Client: An isoleucine with acidic neighbours stands out on a helix of my target, an Hpt domain-containing protein from Alloalcanivorax.

The target sequence: MQEPAVLNDGVIAELRDIMGGDFETLVESYRQDGRQRLDALQQAIREGHAEGVRQQAHSFKGSSGNLGAQRVSALCLEMEQLARDDQVDAAGDRLAALEQAFEESCQALGAQPA

My starting 93-residue minibinder: SSSSKAQEVLAAIYEKKRKKQLKLVKEFSQEDLEALIDELAKKMPEIPSSVLSEVAAVLEEIGKKVKDKKLKEKFKKLKRIFRKKFIESIFNQ

Modelled complex:
Amino acid sequence: MQEPAVLNDGVIAELRDIMGGDFETLVESYRQDGRQRLDALQQAIREGHAEGVRQQAHSFKGSSGNLGAQRVSALCLEMEQLARDDQVDAAGDRLAALEQAFEESCQALGAQPA
Amino acid sequence: SSSSKAQEVLAAIYEKKRKKQLKLVKEFSQEDLEALIDELAKKMPEIPSSVLSEVAAVLEEIGKKVKDKKLKEKFKKLKRIFRKKFIESIFNQ
Repeated sequence: MQEPAVLNDGVIAELRDIMGGDFETLVESYRQDGRQRLDALQQAIREGHAEGVRQQAHSFKGSSGNLGAQRVSALCLEMEQLARDDQVDAAGDRLAALEQAFEESCQALGAQPA
Repeated sequence: SSSSKAQEVLAAIYEKKRKKQLKLVKEFSQEDLEALIDELAKKMPEIPSSVLSEVAAVLEEIGKKVKDKKLKEKFKKLKRIFRKKFIESIFNQ
């Protein structure tokens, strides 16, 4: 699969407009939730718990897609599919890239102009 | 009727047919927009997280077209409902 841009600029522009002053709250909610999901993914991978990986990746894919964090969403889709096929180690190979994409997404969202 | 036009937009949202959604809304009268605003506010608790980006696009188009002060206040309330729903969706499956 092709590696998409970190953020979908069109989605972000729409959300900034519609969310108004609540956009910062949205970004902080995403930052907190995503950190928790990354920790849960790491734990599920260490335990070889494929269903745990699938569930967390599925949820993180959904929230990231809605927010326009499309690189995170694409990586979550890959991990969800690998976990569905019981390939937990292969899913684990994606975790470092997922964490980096999440951090880049949050930095880009938080660095948006005043 | 304005009610049936609002239902048509809602159906297009569920089907993720963004071009159809926006084309419909572009032709709406202020009366049609009011019906759509009312229907979206009513249905917001039931709208799946997977189509919230479609709702956002429709809301942006509504915002370009509302003229009446009373209708703008209704739209402002709808936006607050949507914002809460969207933030809560971060934590949903």

Consultant: That is target I18, beside E14 and D17. Binder helix 4 meets this patch, while helix 5 runs from it past target M19 and L26. Every structure and binding change here is a computational prediction, not an observation.

Client: Binder R83, in helix 5, hydrogen-bonds to the backbone of target I18 and M19 and lies against M19 and D22. Is the R83F variant worse at binding than the starting design?

Consultant: Yes, it is predicted to be far worse. No reliable pose emerges, but phenylalanine's side chain cannot make those hydrogen bonds, which probably matters. The start remains the incumbent, our best so far.

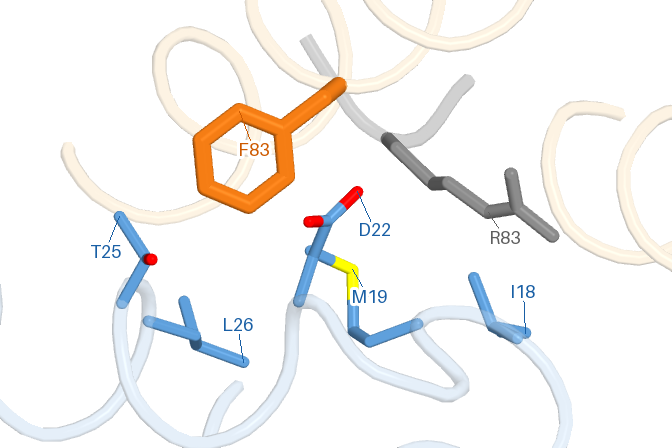
R83F near target I18, M19 and D22, with the old side chain gray, the new orange and target residues blue. These views use one predicted model apiece and draw its polar contacts as dashes; the text counts only contacts that most of the models share.

Client: Binder F91, in the tail after helix 5, touches target S29 and D33. What consequence does F91P have?

Consultant: Predicted binding becomes stronger, so the substitution is kept. Proline retains only D33, while binder E60 gains contact with target E14. Its restricted backbone may settle the tail.

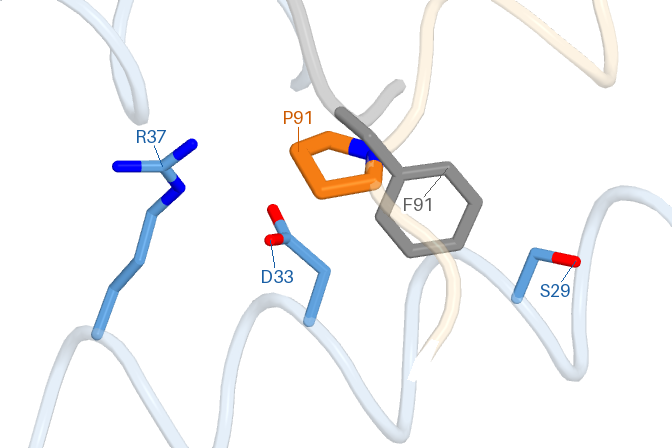
F91P near target S29, D33 and R37.

Client: Is the binder improved by P91L, replacing that proline against target D33?

Consultant: It appears not; modelled binding worsens greatly. Leucine reaches target S29 and Y30, but the pose shifts, breaking binder R18's salt bridge to target E14 and binder L59's contact with I18. Backbone shape may count for more here than hydrophobic bulk.

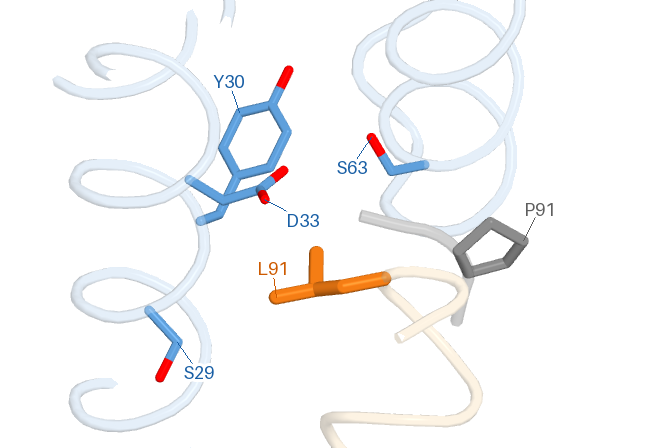
P91L near target S29, Y30 and D33, with the old binder superimposed on the new pose.

Client: Binder E60, in helix 4, touches target E14 and D17, close to the latter's negative charge. Would E60K bind any differently from the incumbent?

Consultant: No, essentially no differently in the prediction, so E60 stays. Lysine only grazes target E14, D17 and I18, although binder Q93 gains contacts with target S59 and G62. Lost packing may offset the relief from repulsion.

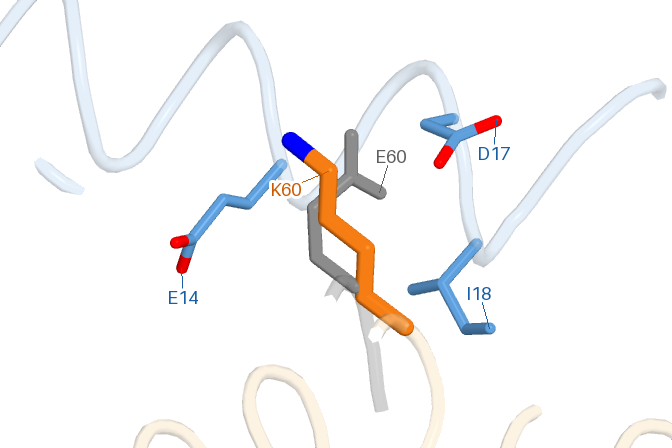
E60K beside target E14, D17 and I18.

Client: Binder F82, in helix 5, rests on target I18. Suppose F82L were present. Would the binder become poorer?

Consultant: Yes, it is expected to. Leucine still touches I18, but binder R83 loses its hydrogen bond to target M19, and binder I87 leaves target T25 and L26. The larger ring may keep the helix seated.

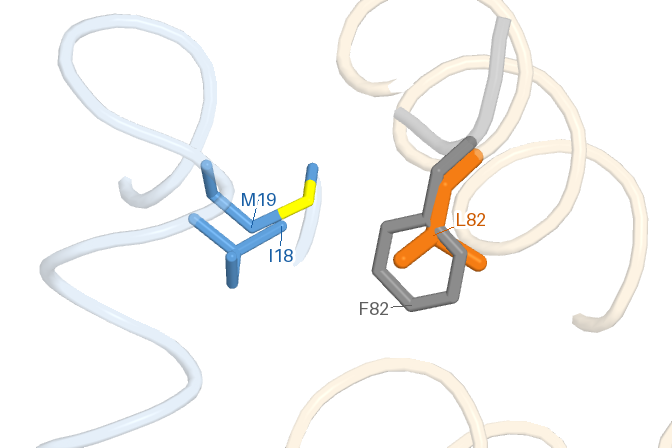
F82L beside target I18 and M19.

Client: Binder I90, in helix 5, contacts target L26, S29, Y30 and D33. Is the I90Q variant worse than the incumbent?

Consultant: Yes, computed binding is much worse. Glutamine keeps only L26, and binder R83 and I87 suffer the same losses as in the previous trial. A flexible polar amide seems a poor replacement for branched hydrocarbon here.

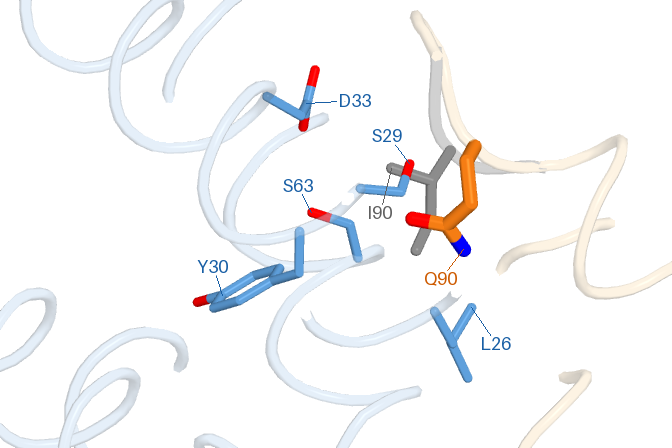
I90Q among target L26, S29, Y30 and D33.

Client: The binder's terminal Q93 now just brushes target Q36. What does Q93N do to binding?

Consultant: It becomes stronger in the model, and the incumbent is now F91P/Q93N. Asparagine makes a backbone hydrogen bond with target S59 and nestles against S59, G62 and S63, while binder P91 gains a backbone hydrogen bond with target R37. The shorter side chain plausibly lets the tail lie closer.

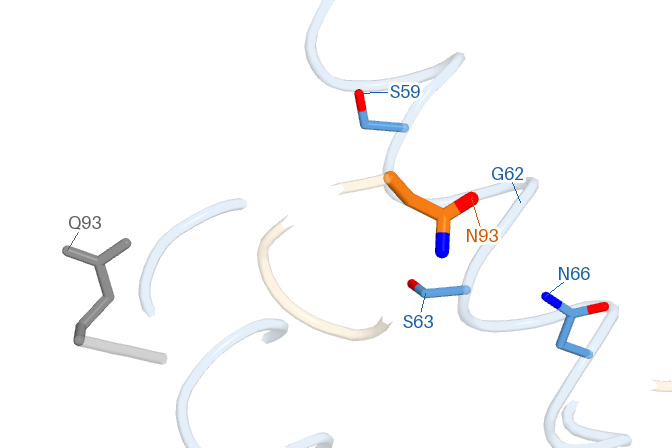
Q93N near target S59, G62 and S63, with the old binder superimposed on the new pose.

Client: Binder F86, in helix 5, sits against target L15, L26 and N66. Is the binder improved by F86W?

Consultant: It appears not; predicted binding worsens sharply. Tryptophan keeps those partners, but binder P91 loses its bond to target R37, and binder N93 leaves target G62 and S63. The bulkier ring may lever the tail away.

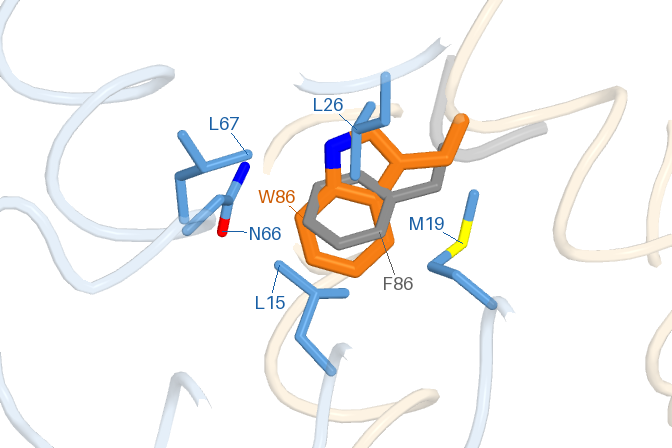
F86W among target L15, L26 and N66.

Client: Binder E60 still lies against target E14 and D17. Would E60D make it bind any differently?

Consultant: Yes, far more weakly, by the prediction. Aspartate sits near both negative charges without glutamate's packing, and binder P91's bond to target R37 disappears. Uncompensated repulsion is a likely cause.

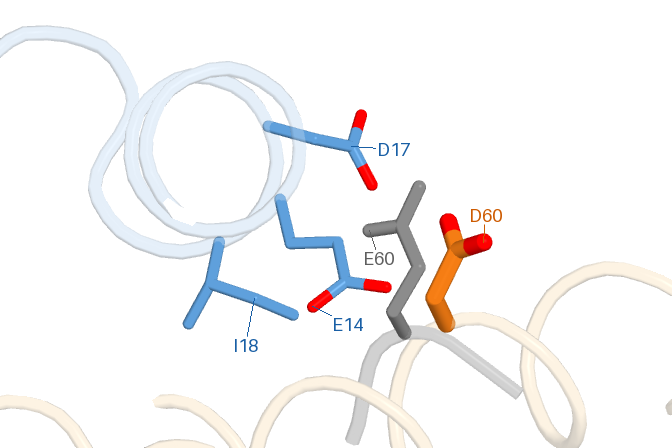
E60D beside target E14, D17 and I18.

Client: Binder I87, in helix 5, touches target M19, T25 and L26. Suppose I87Y were present. Would this be a poorer binder?

Consultant: Yes, a much poorer one in the model. Tyrosine keeps T25 and L26 but loses M19. Binder R83 loses its bond to target M19 and its contact with D22, and binder P91 its bond to target R37. The ring may be too large to fit alongside the arginine.

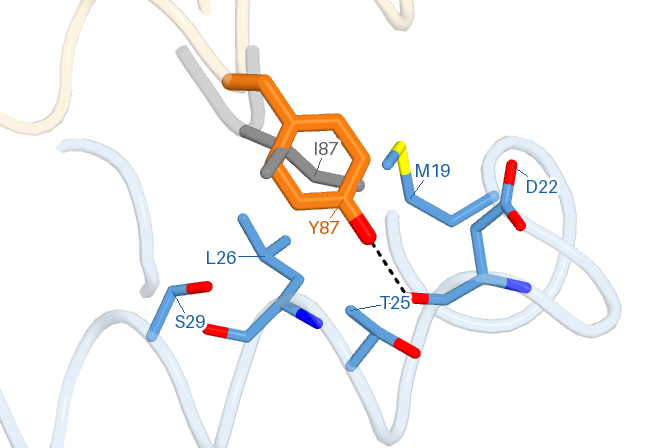
I87Y near target M19, D22, T25 and L26.

Client: Returning to binder E60, against target E14 and D17, is the E60Y variant worse than the incumbent?

Consultant: No, it is predicted to be better, and it is carried forward. Tyrosine covers target E14, D17 and I18, while binder S53 gains packing and a backbone hydrogen bond with target N66. A neutral ring probably removes repulsion while supplying the packing that lysine lacks.

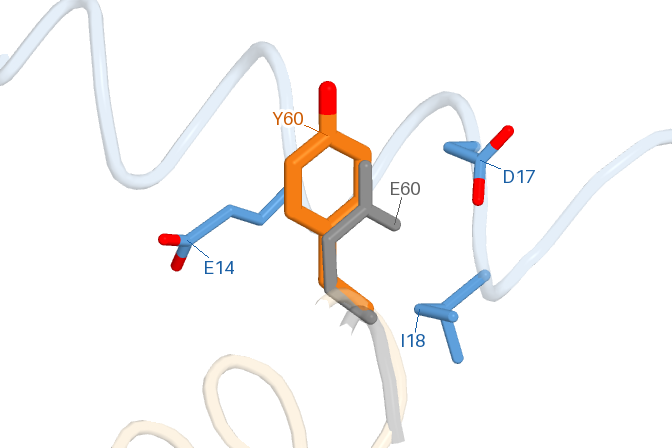
E60Y beside target E14, D17 and I18.

Client: With binder Y60 spanning target E14, D17 and I18, what consequence does Y60R have?

Consultant: Modelled binding becomes weaker. Arginine forms a salt bridge with D17 and still touches E14 and I18, but binder S53 loses its packing against target N66. An opposite charge apparently does not make up for the flat, rigid ring.

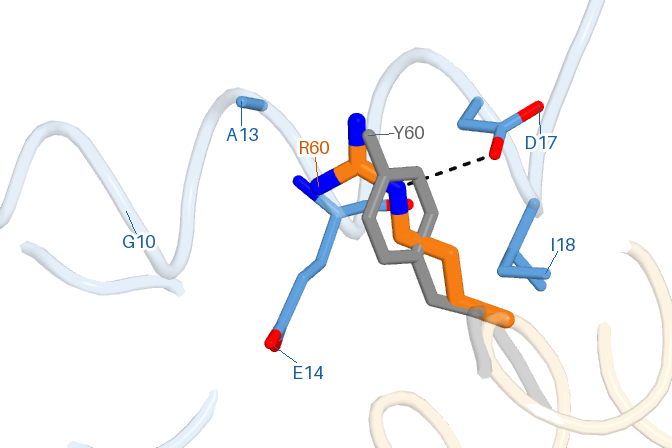
Y60R beside target E14, D17 and I18.

Client: Binder A57, in helix 4, scarcely reaches target E14. Is the binder improved by A57E?

Consultant: It appears not; computed binding is far weaker. Glutamate presses against E14's like charge and the pose moves, plausibly through repulsion. Binder R83 gains a salt bridge with target D22, but binder S53 and Y60 part from target N66 and I18, respectively.

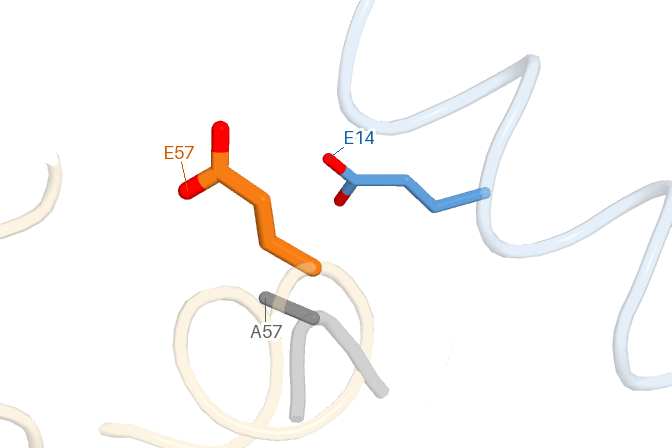
A57E beside target E14.

Client: Binder L52, in helix 4, skims target N66. Would L52I leave binding any different?

Consultant: No, essentially unchanged in the prediction, so leucine stays. Isoleucine settles against N66 and binder F82 reaches target M19, but binder S53 loses its hold on N66. The gains and losses seem to cancel.

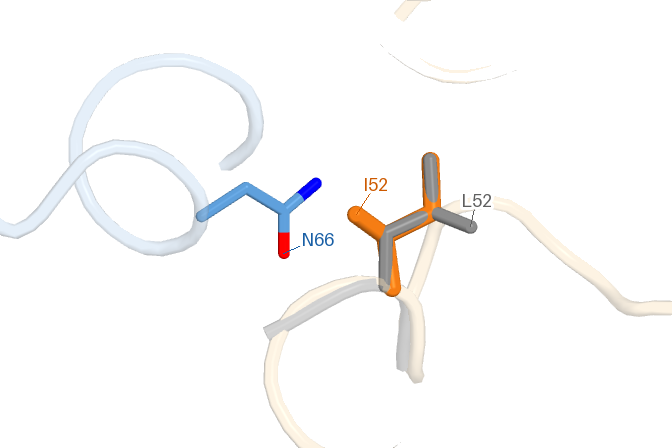
L52I beside target N66.

Client: Suppose A57S were present, replacing the alanine that grazes target E14. Would the binder become poorer?

Consultant: No, it is expected to be about as good, and alanine stays. Serine hydrogen-bonds to E14, perhaps gaining little because both groups could otherwise bond with water.

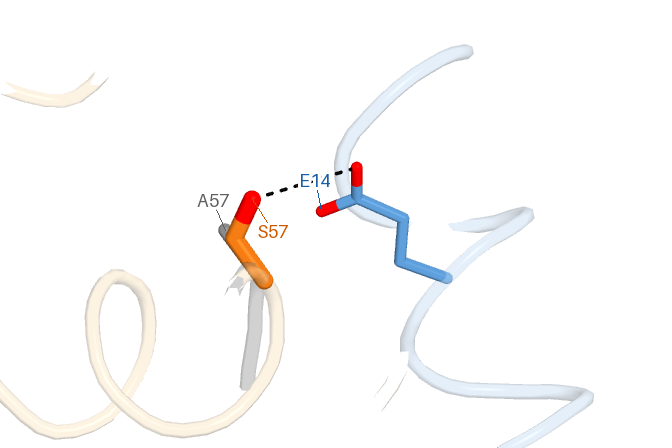
A57S beside target E14.

Client: Binder I87 still contacts target M19, T25 and L26. With binder Y60 now in place, is I87Y worse than the incumbent?

Consultant: Yes, predicted binding is worse. Tyrosine retains only T25, binder R83 again loses its bond to target M19 and its contact with D22, and binder Y60 slips off target I18. The repeated disruption suggests a poor local fit in either background.

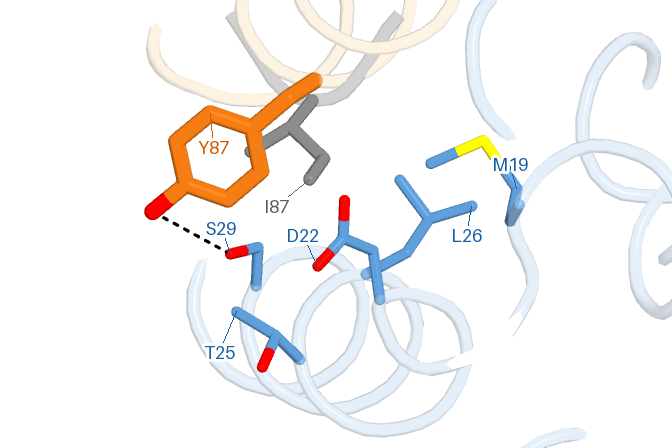
I87Y near target M19, D22, T25 and L26.

Client: Which design is best overall?

Consultant: E60Y/F91P/Q93N, which is predicted to bind far better than the start, with a confidently modelled interface.

Its sequence: SSSSKAQEVLAAIYEKKRKKQLKLVKEFSQEDLEALIDELAKKMPEIPSSVLSEVAAVLYEIGKKVKDKKLKEKFKKLKRIFRKKFIESIPNN

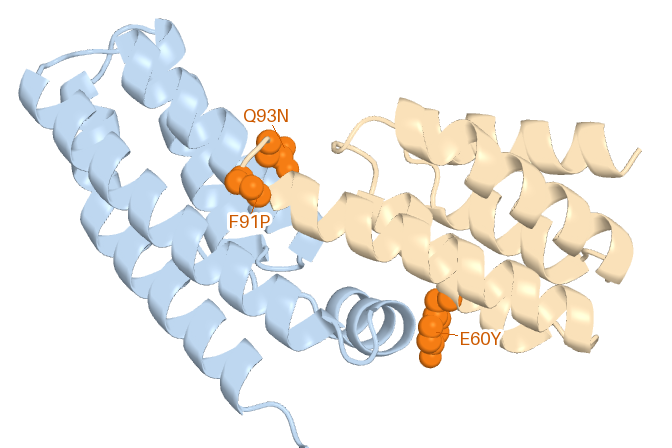
The whole final complex, with the target pale blue, the binder pale orange and the E60Y/F91P/Q93N side chains as orange spheres.

Client: What does this target want from a binder?

Consultant: The predictions favor a closely fitted hydrophobic face on helix 5. Binder F82 lies on target I18, binder F86 on target L15, L26, N66 and L67, and binder I87 and I90 around target L26. Beside them, binder R83 supplies hydrogen bonds to the target backbone.

On helix 4, they favor a neutral aromatic at binder position 60, across target E14, D17 and I18, and a small residue at 57, while 52 accepts leucine or isoleucine. In the binder's tail, they favor proline at 91 and a short amide at 93, against target S59, G62 and S63.

They disfavor acidic side chains facing target E14 and D17. They also weigh against extra bulk at binder 86 or 87, leucine at 82 or 91, a polar amide at 90, and phenylalanine at 83. An added salt bridge or hydrogen bond does not guarantee better predicted binding, so judge each substitution by what happens across the whole interface.